# Reading an antibody interface on a helix-turn-helix domain

The target is an HTH araC/xylS-type domain-containing protein from a Verrucomicrobiota bacterium. Its site poses a mixed chemical problem. Val29, Met41, Phe44 and Pro56 offer apolar surface, and Trp39 and His40 add aromatic rings from a loop. Lys4, Arg49 and Lys50 bring positive charge, while Asn5, Gln43, Asn55 and Ser57 are polar. A binder must bury grease, answer charge and satisfy polar groups at once.

Structures and binding outcomes alike were computed; none was measured in an experiment.

Target sequence: MSPKNYINAMRLNGVHKQLRGAQPGQIRVADAANNWGFWHMGQFAADYRKLFGENPSATLGCNAQPCKPTCPFRSKCLICRA

The binder is an antibody Fv. The prefixes H: and L: mark its heavy and light chains, and residues without a prefix belong to the target. Numbering runs sequentially along each chain.

Starting design: VH: QVQLVQSGAEVKKPGSSVKVSCKASGGSISDHVISWVRQAPGQGLEWMGWILLSIDGDNYAQKFQGRVIITADESSNTAYMELNSLKSEDTAVYYCAKQPTGDDDDDDDDTGSGLDIWGQGTMVTVSS VL: DIVLTQTPLSLPVSLGDQASISCRSSQSVLHSDGNTYLHWYLQKPGQSPKLLIYKVSNRFSGVPDRFSGSGSGTDFTLKISRVEAEDLGVYFCSQASPGDLTTFGAGTKLELK

Co-folded model of the target and the binder:
């Protein structure tokens, strides 16, 4: 892994952890990305999906859709139970 | 490979709203930043805003904040731009356009905000 | 809110001439990632704009090598080494600031003398 790719993966992991730990109203995906040094949202979203197998909105999205009967991405999506 | 096809021309009265559609083919709309740009007759290009479904994100030019709503529907693979409280000054051709995103090629030079694919444009005429 | 100033606004040429179009930004458009998101578009009469040059100097797919872009900081130039009839139209520069906020120059009309 090149040093550039390693640093980007570290930053993407930082974003991922931040999104998993947040409620939907607490943070926007773009702000989390900016916090970890990503400024071009299209490229960020593509790199994120490549690394994690899901879009950034999906990582946050189980928390963003309360009262939905199901959450297709996570067995632990508590928002879908309301 | 991606193509953007827009809805047809519209004639509107002042004070009304217009909603222009932009249907993608050859790729998923959710994978791309979709921008809306307008051009009044004989005038230059004016960026209105963008949407990116994969981050649940949008942003608008300050001039249009509060009047424009940009949305997209994954199931129909279509983006929409709604402009409210129309005035004669809003008479223009409205374009949707996309940025290149999500390529697996590690070409760092191709991460730009350049609009590589444009729809054909939708003429919106606002007149009494 | 970055303003792009294009000069000239109208550029009359003869076919085969060299043409040069300037785009000047009100502030540096060098992004913190080391990229400059300055692009050039051509709009032919009755058509949608088409991307020509992205990130200052990179020709988009299918763009002839008679088109070249250059510049840095606040001053950017599009050059056409030998103008052909298919090159006539309006040229726009654009930039993207952080958050992908886009502005366009007013355009330069390349037209026959």
């Amino acid at each position: 892994m090149s040093p550039k790719n390693y640093i980007n993966a570290m930053r993407l992991n930082g974003v991922h952890k931040q999104l998993r730990g947040a409620q939907p109203g607490q943070i926007r995906v773009a702000d989390a990305a900016n916090n970890w040094g990503f400024w071009h949202m299209g490229q960020f979203a593509a790199d994120y999906r490549k690394l994690f197998g899901e879009n950034p909105s999906a990582t946050l999205g189980c928390n963003a859709q309360p009262c939905k009967p199901t959450c297709p991405f996570r067995s632990k999506c508590l928002i879908c139970r309301a | 490979q991606v193509q953007l096809v827009q809805s047809g021309a519209e004639v509107k009265k002042p004070g009304s709203s217009v909603k222009v559609s932009c249907k993608a083919s050859g790729g998923s709309i959710s994978d791309h930043v979709i921008s809306w740009v307008r051009q009044a007759p004989g005038q230059g290009l004016e960026w209105m805003g963008w949407i990116l479904l994969s981050i649940d994100g949008d942003n608008y030019a300050q001039k249009f904040q509060g009047r424009v709503i940009i949305t997209a529907d994954e199931s129909s693979n279509t983006a929409y731009m709604e402009l409210n409280s129309l005035k004669s000054e809003d008479t223009a051709v409205y374009y949707c356009a996309k940025q290149p995103t999500g390529d697996d090629d590690d070409d760092d030079d191709d991460t730009g905000s350049g609009l590589d694919i444009w729809g054909q444009g939708t003429m919106v005429t606002v007149s009494s | 809110d970055i303003v792009l100033t294009q000069t000239p606004l109208s550029l009359p040429v003869s076919l085969g001439d060299q043409a040069s179009i300037s785009c000047r930004s009100s502030q540096s458009v060098l992004h913190s990632d080391g990229n400059t998101y300055l692009h050039w578009y051509l709009q032919k009469p009755g058509q949608s704009p088409k991307l020509l040059i992205y990130k200052v100097s990179n020709r988009f797919s299918g763009v002839p090598d008679r088109f070249s872009g250059s510049g840095s900081g606040t001053d950017f130039t599009l050059k056409i080494s030998r103008v052909e009839a298919e090159d006539l139209g309006v040229y726009f520069c654009s930039q993207a600031s952080p958050g992908d906020l886009t502005t366009f120059g007013a355009g330069t009309k390349l037209e026959l003398k």

Each variant was compared with the reference, meaning the best design up to that point. The starting design was the first reference.

## 1. H:I55F and H:T111E

Should H:I55F and H:T111E be made together, recognition of the target was predicted to deteriorate badly, so the reference stayed. H:Ile55, in CDR-H2, had packed against Val29, Met41, Phe44 and Pro56. H:Thr111, in CDR-H3, had no lasting contact. The variant's pose was too uncertain to show what replaced them. Phenylalanine is still apolar, but its flat ring is bulkier than isoleucine's branched chain and may not have fitted the same space. The added acid at 111 could also have contributed.

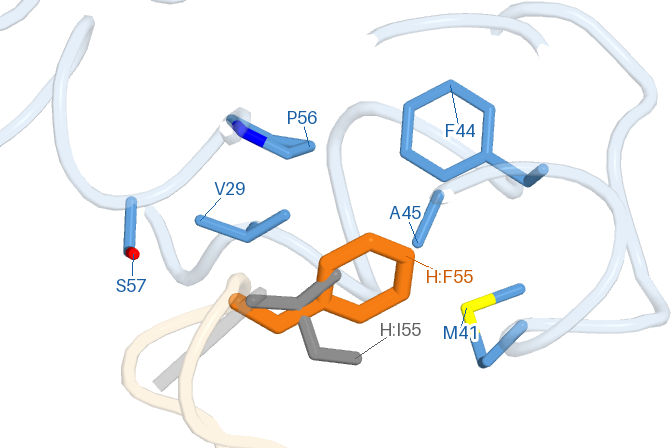
H:I55F in close-up, with the old side chain gray, the new one orange, and target residues Val29, Met41, Phe44, Ala45, Pro56 and Ser57 blue. Each close-up shows one of several predicted models, with close polar atoms joined by dashes; the text counts only contacts that most of the models share.

## 2. H:D56T and H:T101V

Adding H:D56T and H:T101V to the binder was expected to make binding weaker, and the reference was kept. H:Asp56, in CDR-H2, had only grazed Ser57. H:Thr101, in CDR-H3, lay loosely against Gly42 and Ala46. No reliable pose emerged for the variant. Valine is close to threonine in size but lacks its hydroxyl, so lost polarity at 101 is one possible reason; the pairing leaves it unproven.

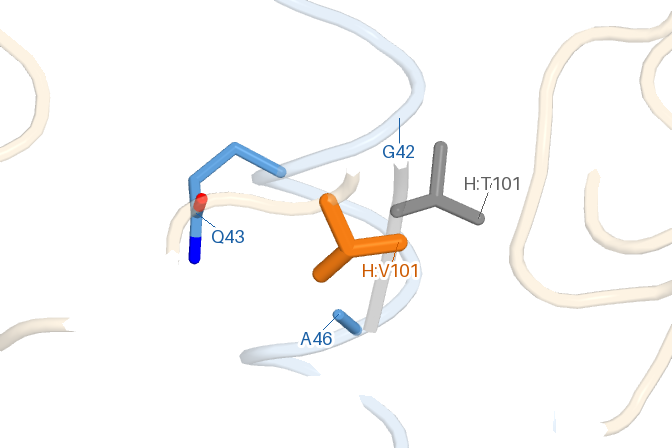
H:T101V in close-up, with target residues Gly42, Gln43 and Ala46.

## 3. H:D108S and L:Y37F

The variant with H:D108S and L:Y37F showed essentially unchanged predicted binding, so the reference stayed as it was. H:Asp108, in CDR-H3, had made slight contact with Lys4, and L:Tyr37, in CDR-L1, had lightly met His40. Both contacts faded in the variant. The edits removed a negative charge and a hydroxyl, respectively. Since neither group had been firmly engaged, there was probably little to lose.

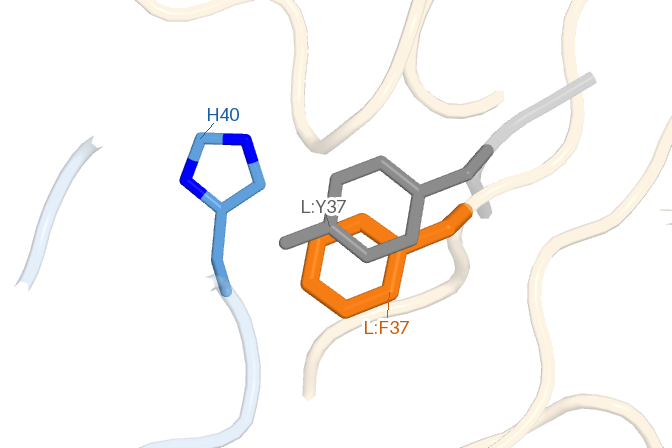
L:Y37F in close-up, with target residue His40.

## 4. H:S54L and H:T101S

Following H:S54L and H:T101S, the binder–target complex showed impaired predicted binding, and the reference was retained. H:Ser54, in CDR-H2, had packed on Asn55 and hydrogen-bonded with Ser57, including a bond between the two backbones. H:Thr101 had touched Gly42 and Ala46 lightly. The new pose could not be trusted in detail. Leucine is much larger than serine, and crowding beside Asn55 and Ser57 is a plausible cause, although the loss of threonine's methyl group at 101 may also have mattered.

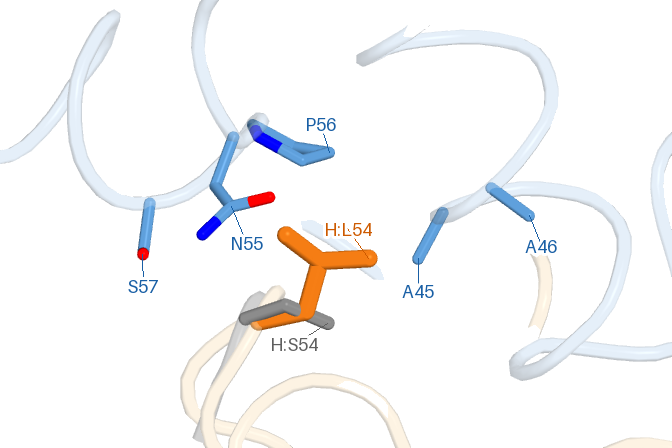
H:S54L, with the variant laid onto the earlier design's pose, and target residues Ala45, Ala46, Asn55, Pro56 and Ser57.

## 5. H:T101I and H:D103L

Predicted binding after H:T101I and H:D103L was reduced, tentatively, and the reference did not change. Both residues sit in CDR-H3. H:Thr101 had its light contacts with Gly42 and Ala46, and H:Asp103 lay near Lys50. The variant gave no dependable pose. Leucine cannot offer the negative charge that aspartate presents to a lysine, which may have hurt; the change at 101 cannot be separated from it.

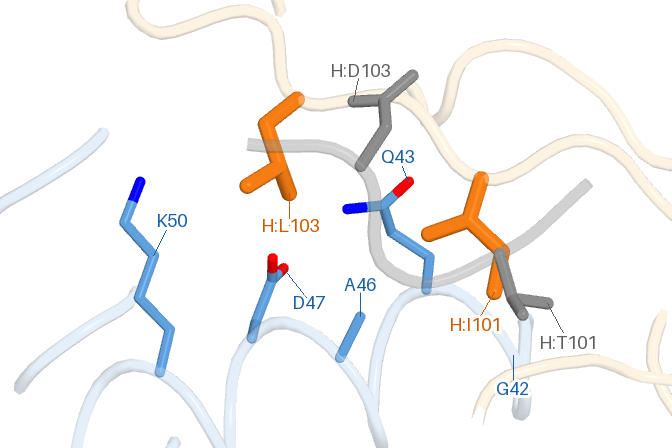
H:T101I and H:D103L in close-up, with target residues Gly42, Gln43, Ala46, Asp47 and Lys50.

## 6. H:D110Y and L:G99M

Seemingly, the predicted affinity of the variant with H:D110Y and L:G99M was much higher than the reference's, so it became the new reference. L:Gly99, in CDR-L3, had only brushed Trp39. L:Met99 packed on Trp39 and Met41 and formed a backbone-to-backbone hydrogen bond with Trp39. In CDR-H3, H:Asp110 had slight contact with Gln43, and H:Tyr110 gained nothing steady. The contacts therefore point towards methionine's long apolar side chain, though the edits were not tested apart.

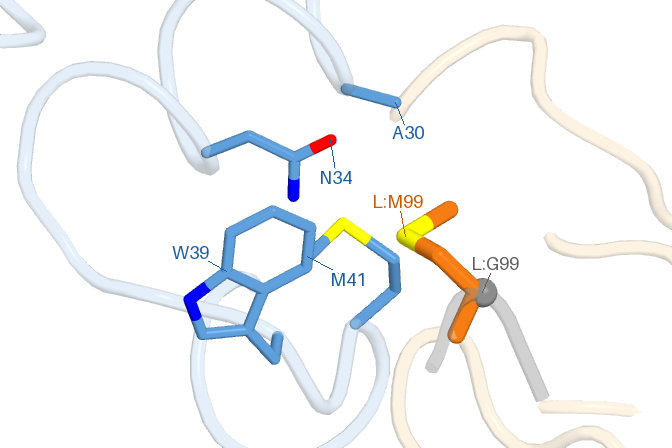
L:G99M in close-up, with target residues Ala30, Asn34, Trp39 and Met41.

## 7. H:W50L and H:G102E

Were H:W50L and H:G102E introduced, recognition of the target was predicted to deteriorate sharply; the reference held. H:Trp50, in CDR-H2, had packed on Met41, and H:Gly102, in CDR-H3, had slight contact with Ala46. The variant's contacts could not be read with confidence. Leucine is apolar too, but it has less surface than tryptophan to lay against Met41. That may explain part of the loss, alongside the bulk and charge of glutamate at 102.

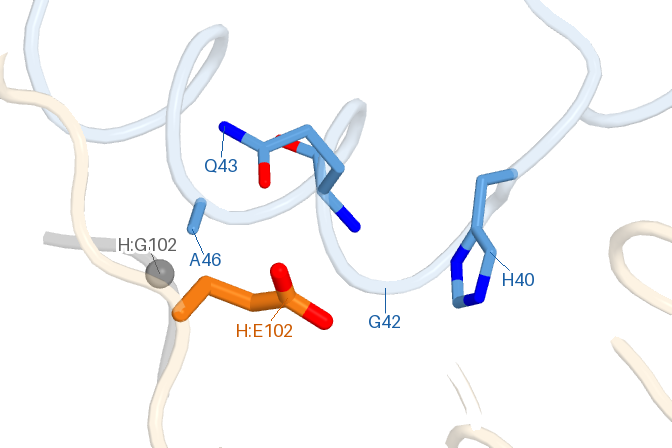
H:G102E in close-up, with target residues His40, Gly42, Gln43 and Ala46.

## 8. H:D104W, H:D109W and L:M99L

Adding H:D104W, H:D109W and L:M99L was expected to make binding much weaker, so the reference remained. In CDR-H3, H:Asp104 had approached Lys50; H:Trp104 packed on Asn5, Ala9, Asp47 and Lys50. H:Trp109 only skimmed Gln43, where H:Asp109 had had no steady partner. H:Asp103 also gained a salt bridge with Lys50. L:Leu99 kept the backbone bond with Trp39 but lost methionine's packing on Trp39 and Met41. Leucine's shorter side chain may have cost that packing, but the new contacts elsewhere make the size of the loss hard to explain.

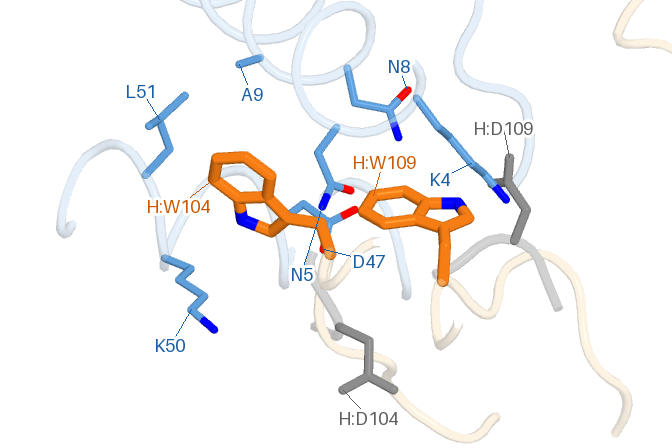
H:D104W and H:D109W, with the old binder laid onto the new pose, and target residues Lys4, Asn5, Asn8, Ala9, Asp47, Lys50 and Leu51.

## 9. L:H31S and L:P98R

The variant with L:H31S and L:P98R showed poorer predicted binding, and the reference was kept. L:His31, in CDR-L1, had slight contact with His40; L:Ser31 hydrogen-bonded to it. L:Pro98, in CDR-L3, had packed on Trp39, whereas L:Arg98 merely grazed His40. L:Met99 also lost its backbone bond with Trp39. Trading apolar proline for a charged side chain beside tryptophan probably cost more than the new hydrogen bond returned.

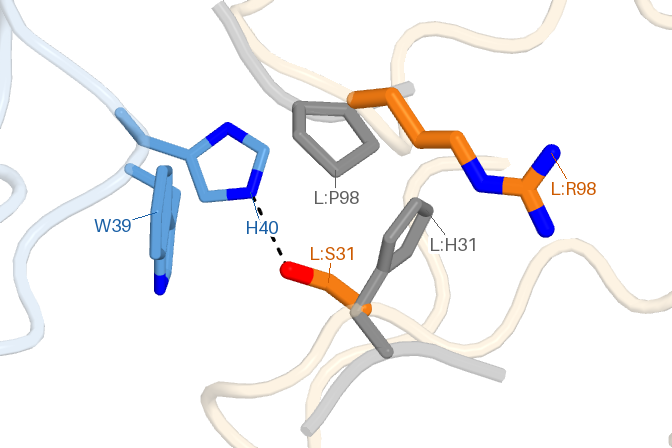
L:H31S and L:P98R in close-up, with target residues Trp39 and His40.

## 10. H:D31E, H:L53S and H:G102H

Following H:D31E, H:L53S and H:G102H, the complex showed severely impaired predicted binding; the reference stood. H:Glu31, in CDR-H1, packed on Arg49 and formed a salt bridge where H:Asp31 had made only light contact. In CDR-H2, position 53 stayed loosely near Ser57. In CDR-H3, H:His102 packed on Gln43 and gained a backbone hydrogen bond to it. Meanwhile L:Asp100 lost its packing on His40 and its bond to Met41's backbone. On balance, these contacts do not explain so large a drop.

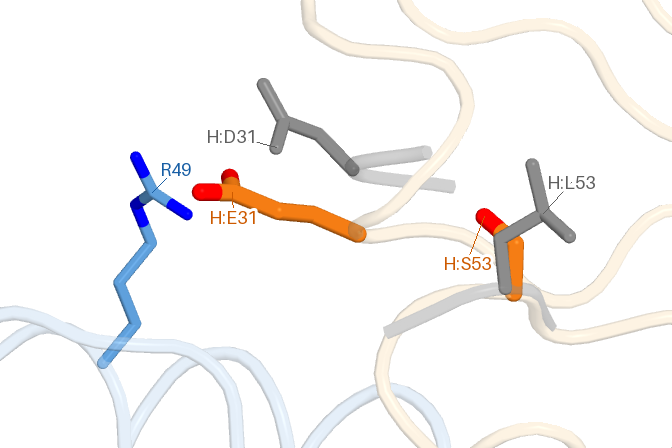
H:D31E and H:L53S in close-up, with target residue Arg49.

## 11. H:P100W and H:G102S

Predicted binding after H:P100W and H:G102S was improved, tentatively, and this variant became the reference. Both positions are in CDR-H3. H:Trp100, like H:Pro100 before it, had no steady target contact. H:Ser102 gained a backbone hydrogen bond to Gln43, while neighboring H:Thr101 packed on Gly42 and Gln43. H:Asp105 gained a backbone bond to Asn5, although L:Asp100 lost its bond to Met41's backbone. A better-settled CDR-H3 is a reasonable inference, but neither edit can claim it alone.

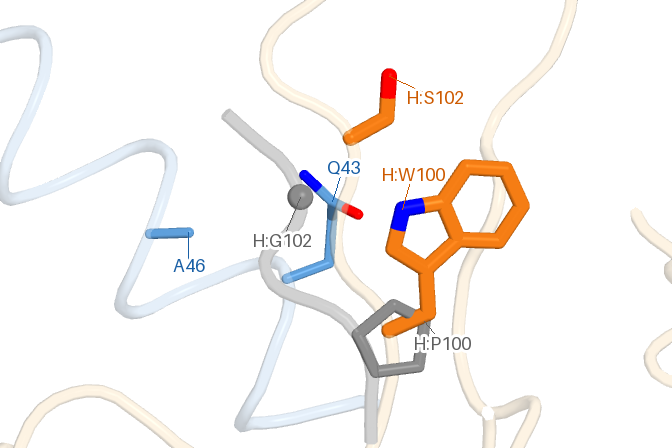
H:G102S and H:P100W in close-up, with target residues Gln43 and Ala46.

## 12. H:I55D, H:D105R and H:Y110H

Seemingly, the predicted affinity of the variant with H:I55D, H:D105R and H:Y110H was far lower than the reference's, which was retained. H:Ile55 had filled the apolar patch of Val29, Met41, Phe44 and Pro56. In CDR-H3, H:Asp105 had its backbone bond to Asn5, and H:Tyr110 now packed on Gln43. No trustworthy pose was obtained. Placing a charged aspartate against an apolar patch is unfavorable, and this likely contributed.

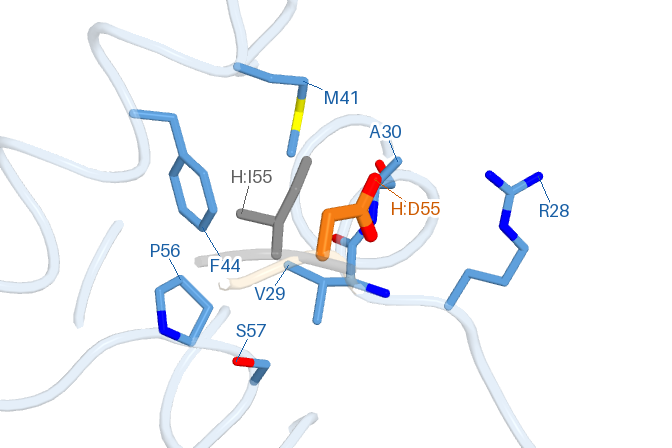
H:I55D in close-up, with target residues Arg28, Val29, Ala30, Met41, Phe44, Pro56 and Ser57.

## 13. L:S97Q and L:P98F

If L:S97Q and L:P98F were made, recognition of the target was predicted to deteriorate greatly, so the reference stayed. Both residues lie in CDR-L3. Position 97 kept only a light touch on His40. L:Pro98 had packed on Trp39, but L:Phe98 held no steady contact, even though H:Tyr110 newly packed on His40. Phenylalanine is apolar but much larger than proline, and may not have fitted beside Trp39.

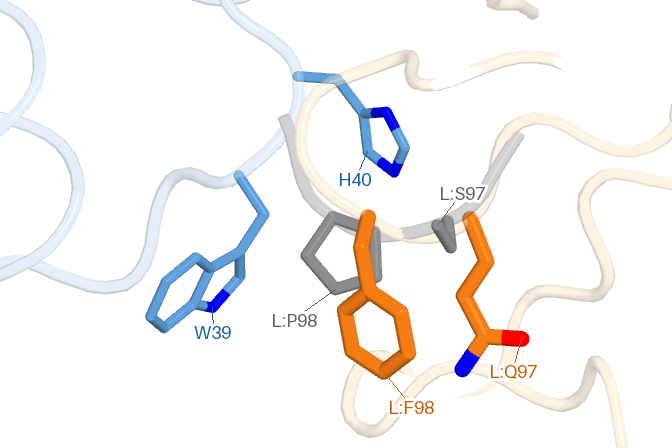
L:P98F and L:S97Q in close-up, with target residues Trp39 and His40.

## 14. H:I55L and L:H31F

Adding H:I55L and L:H31F was expected to make binding much weaker, and the reference was unchanged. H:Ile55 still held its apolar patch, and L:His31 had slight contact with Trp39 and His40. The variant's pose was not reliable. Leucine matches isoleucine in size and polarity but branches differently, so shape may matter at 55. The loss of histidine's polar ring at L:31 is an alternative source.

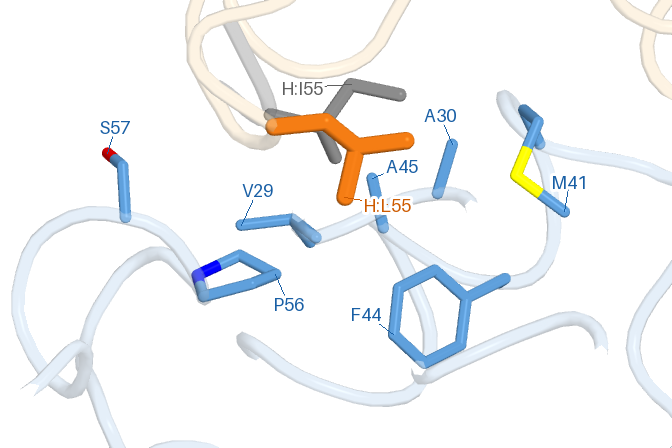
H:I55L in close-up, with target residues Val29, Ala30, Met41, Phe44, Ala45, Pro56 and Ser57.

## 15. H:S102G and L:M99G

The variant with H:S102G and L:M99G showed much poorer predicted binding, leaving the reference in place. H:Gly102 kept the backbone bond to Gln43. L:Gly99 likewise kept its backbone bond with Trp39, but the packing on Trp39 and Met41 disappeared. L:Asp100 regained its bond to Met41's backbone, while H:Asp105 lost its bond to Asn5. The missing methionine side chain is the likeliest contributor, since glycine offers no apolar surface to replace it.

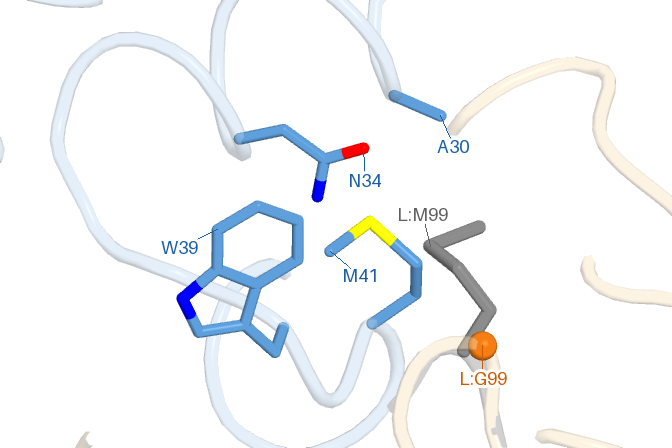
L:M99G in close-up, with target residues Ala30, Asn34, Trp39 and Met41.

## 16. H:S54A, H:D109P and H:Y110D

Following H:S54A, H:D109P and H:Y110D, the complex showed improved predicted binding, and the variant became the reference. H:Ala54 kept the packing on Asn55 and the hydrogen bonds with Ser57, so serine's hydroxyl was apparently dispensable. In CDR-H3, H:Pro109 packed on Lys4, while H:Asp110 touched Gln43 only lightly. H:Asp31 gained a hydrogen bond to Asn55, and H:Leu53 a backbone bond to Ser57. The gain belongs to the set, not to any single edit.

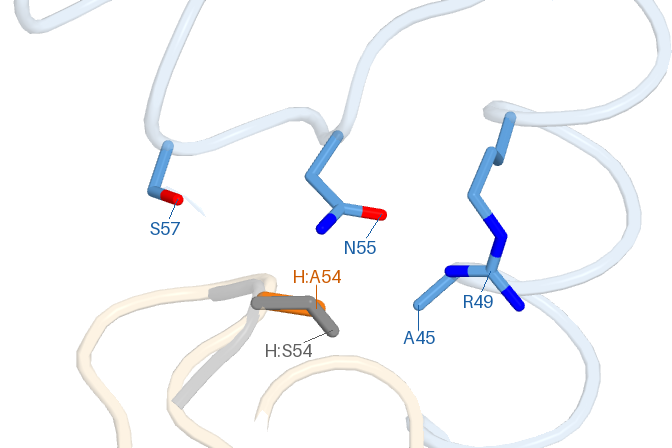
H:S54A in close-up, with target residues Ala45, Arg49, Asn55 and Ser57.

## The final design

This last variant was the overall best, with predicted binding far better than the starting design's. It differs from the start by H:S54A, H:P100W, H:G102S, H:D109P and L:G99M; position H:110 returned to aspartate.

Final design: VH: QVQLVQSGAEVKKPGSSVKVSCKASGGSISDHVISWVRQAPGQGLEWMGWILLAIDGDNYAQKFQGRVIITADESSNTAYMELNSLKSEDTAVYYCAKQWTSDDDDDDPDTGSGLDIWGQGTMVTVSS VL: DIVLTQTPLSLPVSLGDQASISCRSSQSVLHSDGNTYLHWYLQKPGQSPKLLIYKVSNRFSGVPDRFSGSGSGTDFTLKISRVEAEDLGVYFCSQASPMDLTTFGAGTKLELK

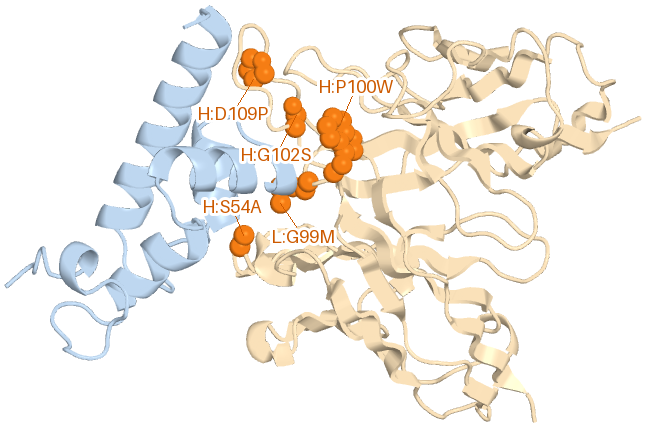
The whole final complex, with the target pale blue, the binder pale orange, and side chains that differ from the start shown as orange spheres.

## What this target wants from a binder

The predictions favor an apolar core built from CDR-H2. Isoleucine at H:55 suits Val29, Met41, Phe44 and Pro56; phenylalanine, aspartate and leucine all accompanied large predicted losses, though always with other edits. Keep tryptophan at H:50 against Met41. At H:54, stay small: alanine preserved the contacts, while a set containing leucine fared worse.

From the light chain, methionine at L:99 should cover Trp39 and Met41, since sets with leucine or glycine there did much worse. Proline at L:98 also suits Trp39; avoid arginine or phenylalanine. Histidine at L:31 is the safer choice, with less certainty.

In CDR-H3, keep threonine at H:101, where valine, serine and isoleucine all appeared in weaker sets. Serine at H:102 is favored, but its useful hydrogen bond comes from the backbone. Acids at H:103 and H:105 face Lys50 in the final model, and H:Asp31 pairs with Arg49, so reversing or removing those charges looks risky. H:Asp108 pairs with Lys4 there, yet its earlier replacement by serine, alongside L:Y37F, changed little.

Above all, a new contact is not proof of a gain: several variants added hydrogen bonds or salt bridges and were still predicted to bind less well.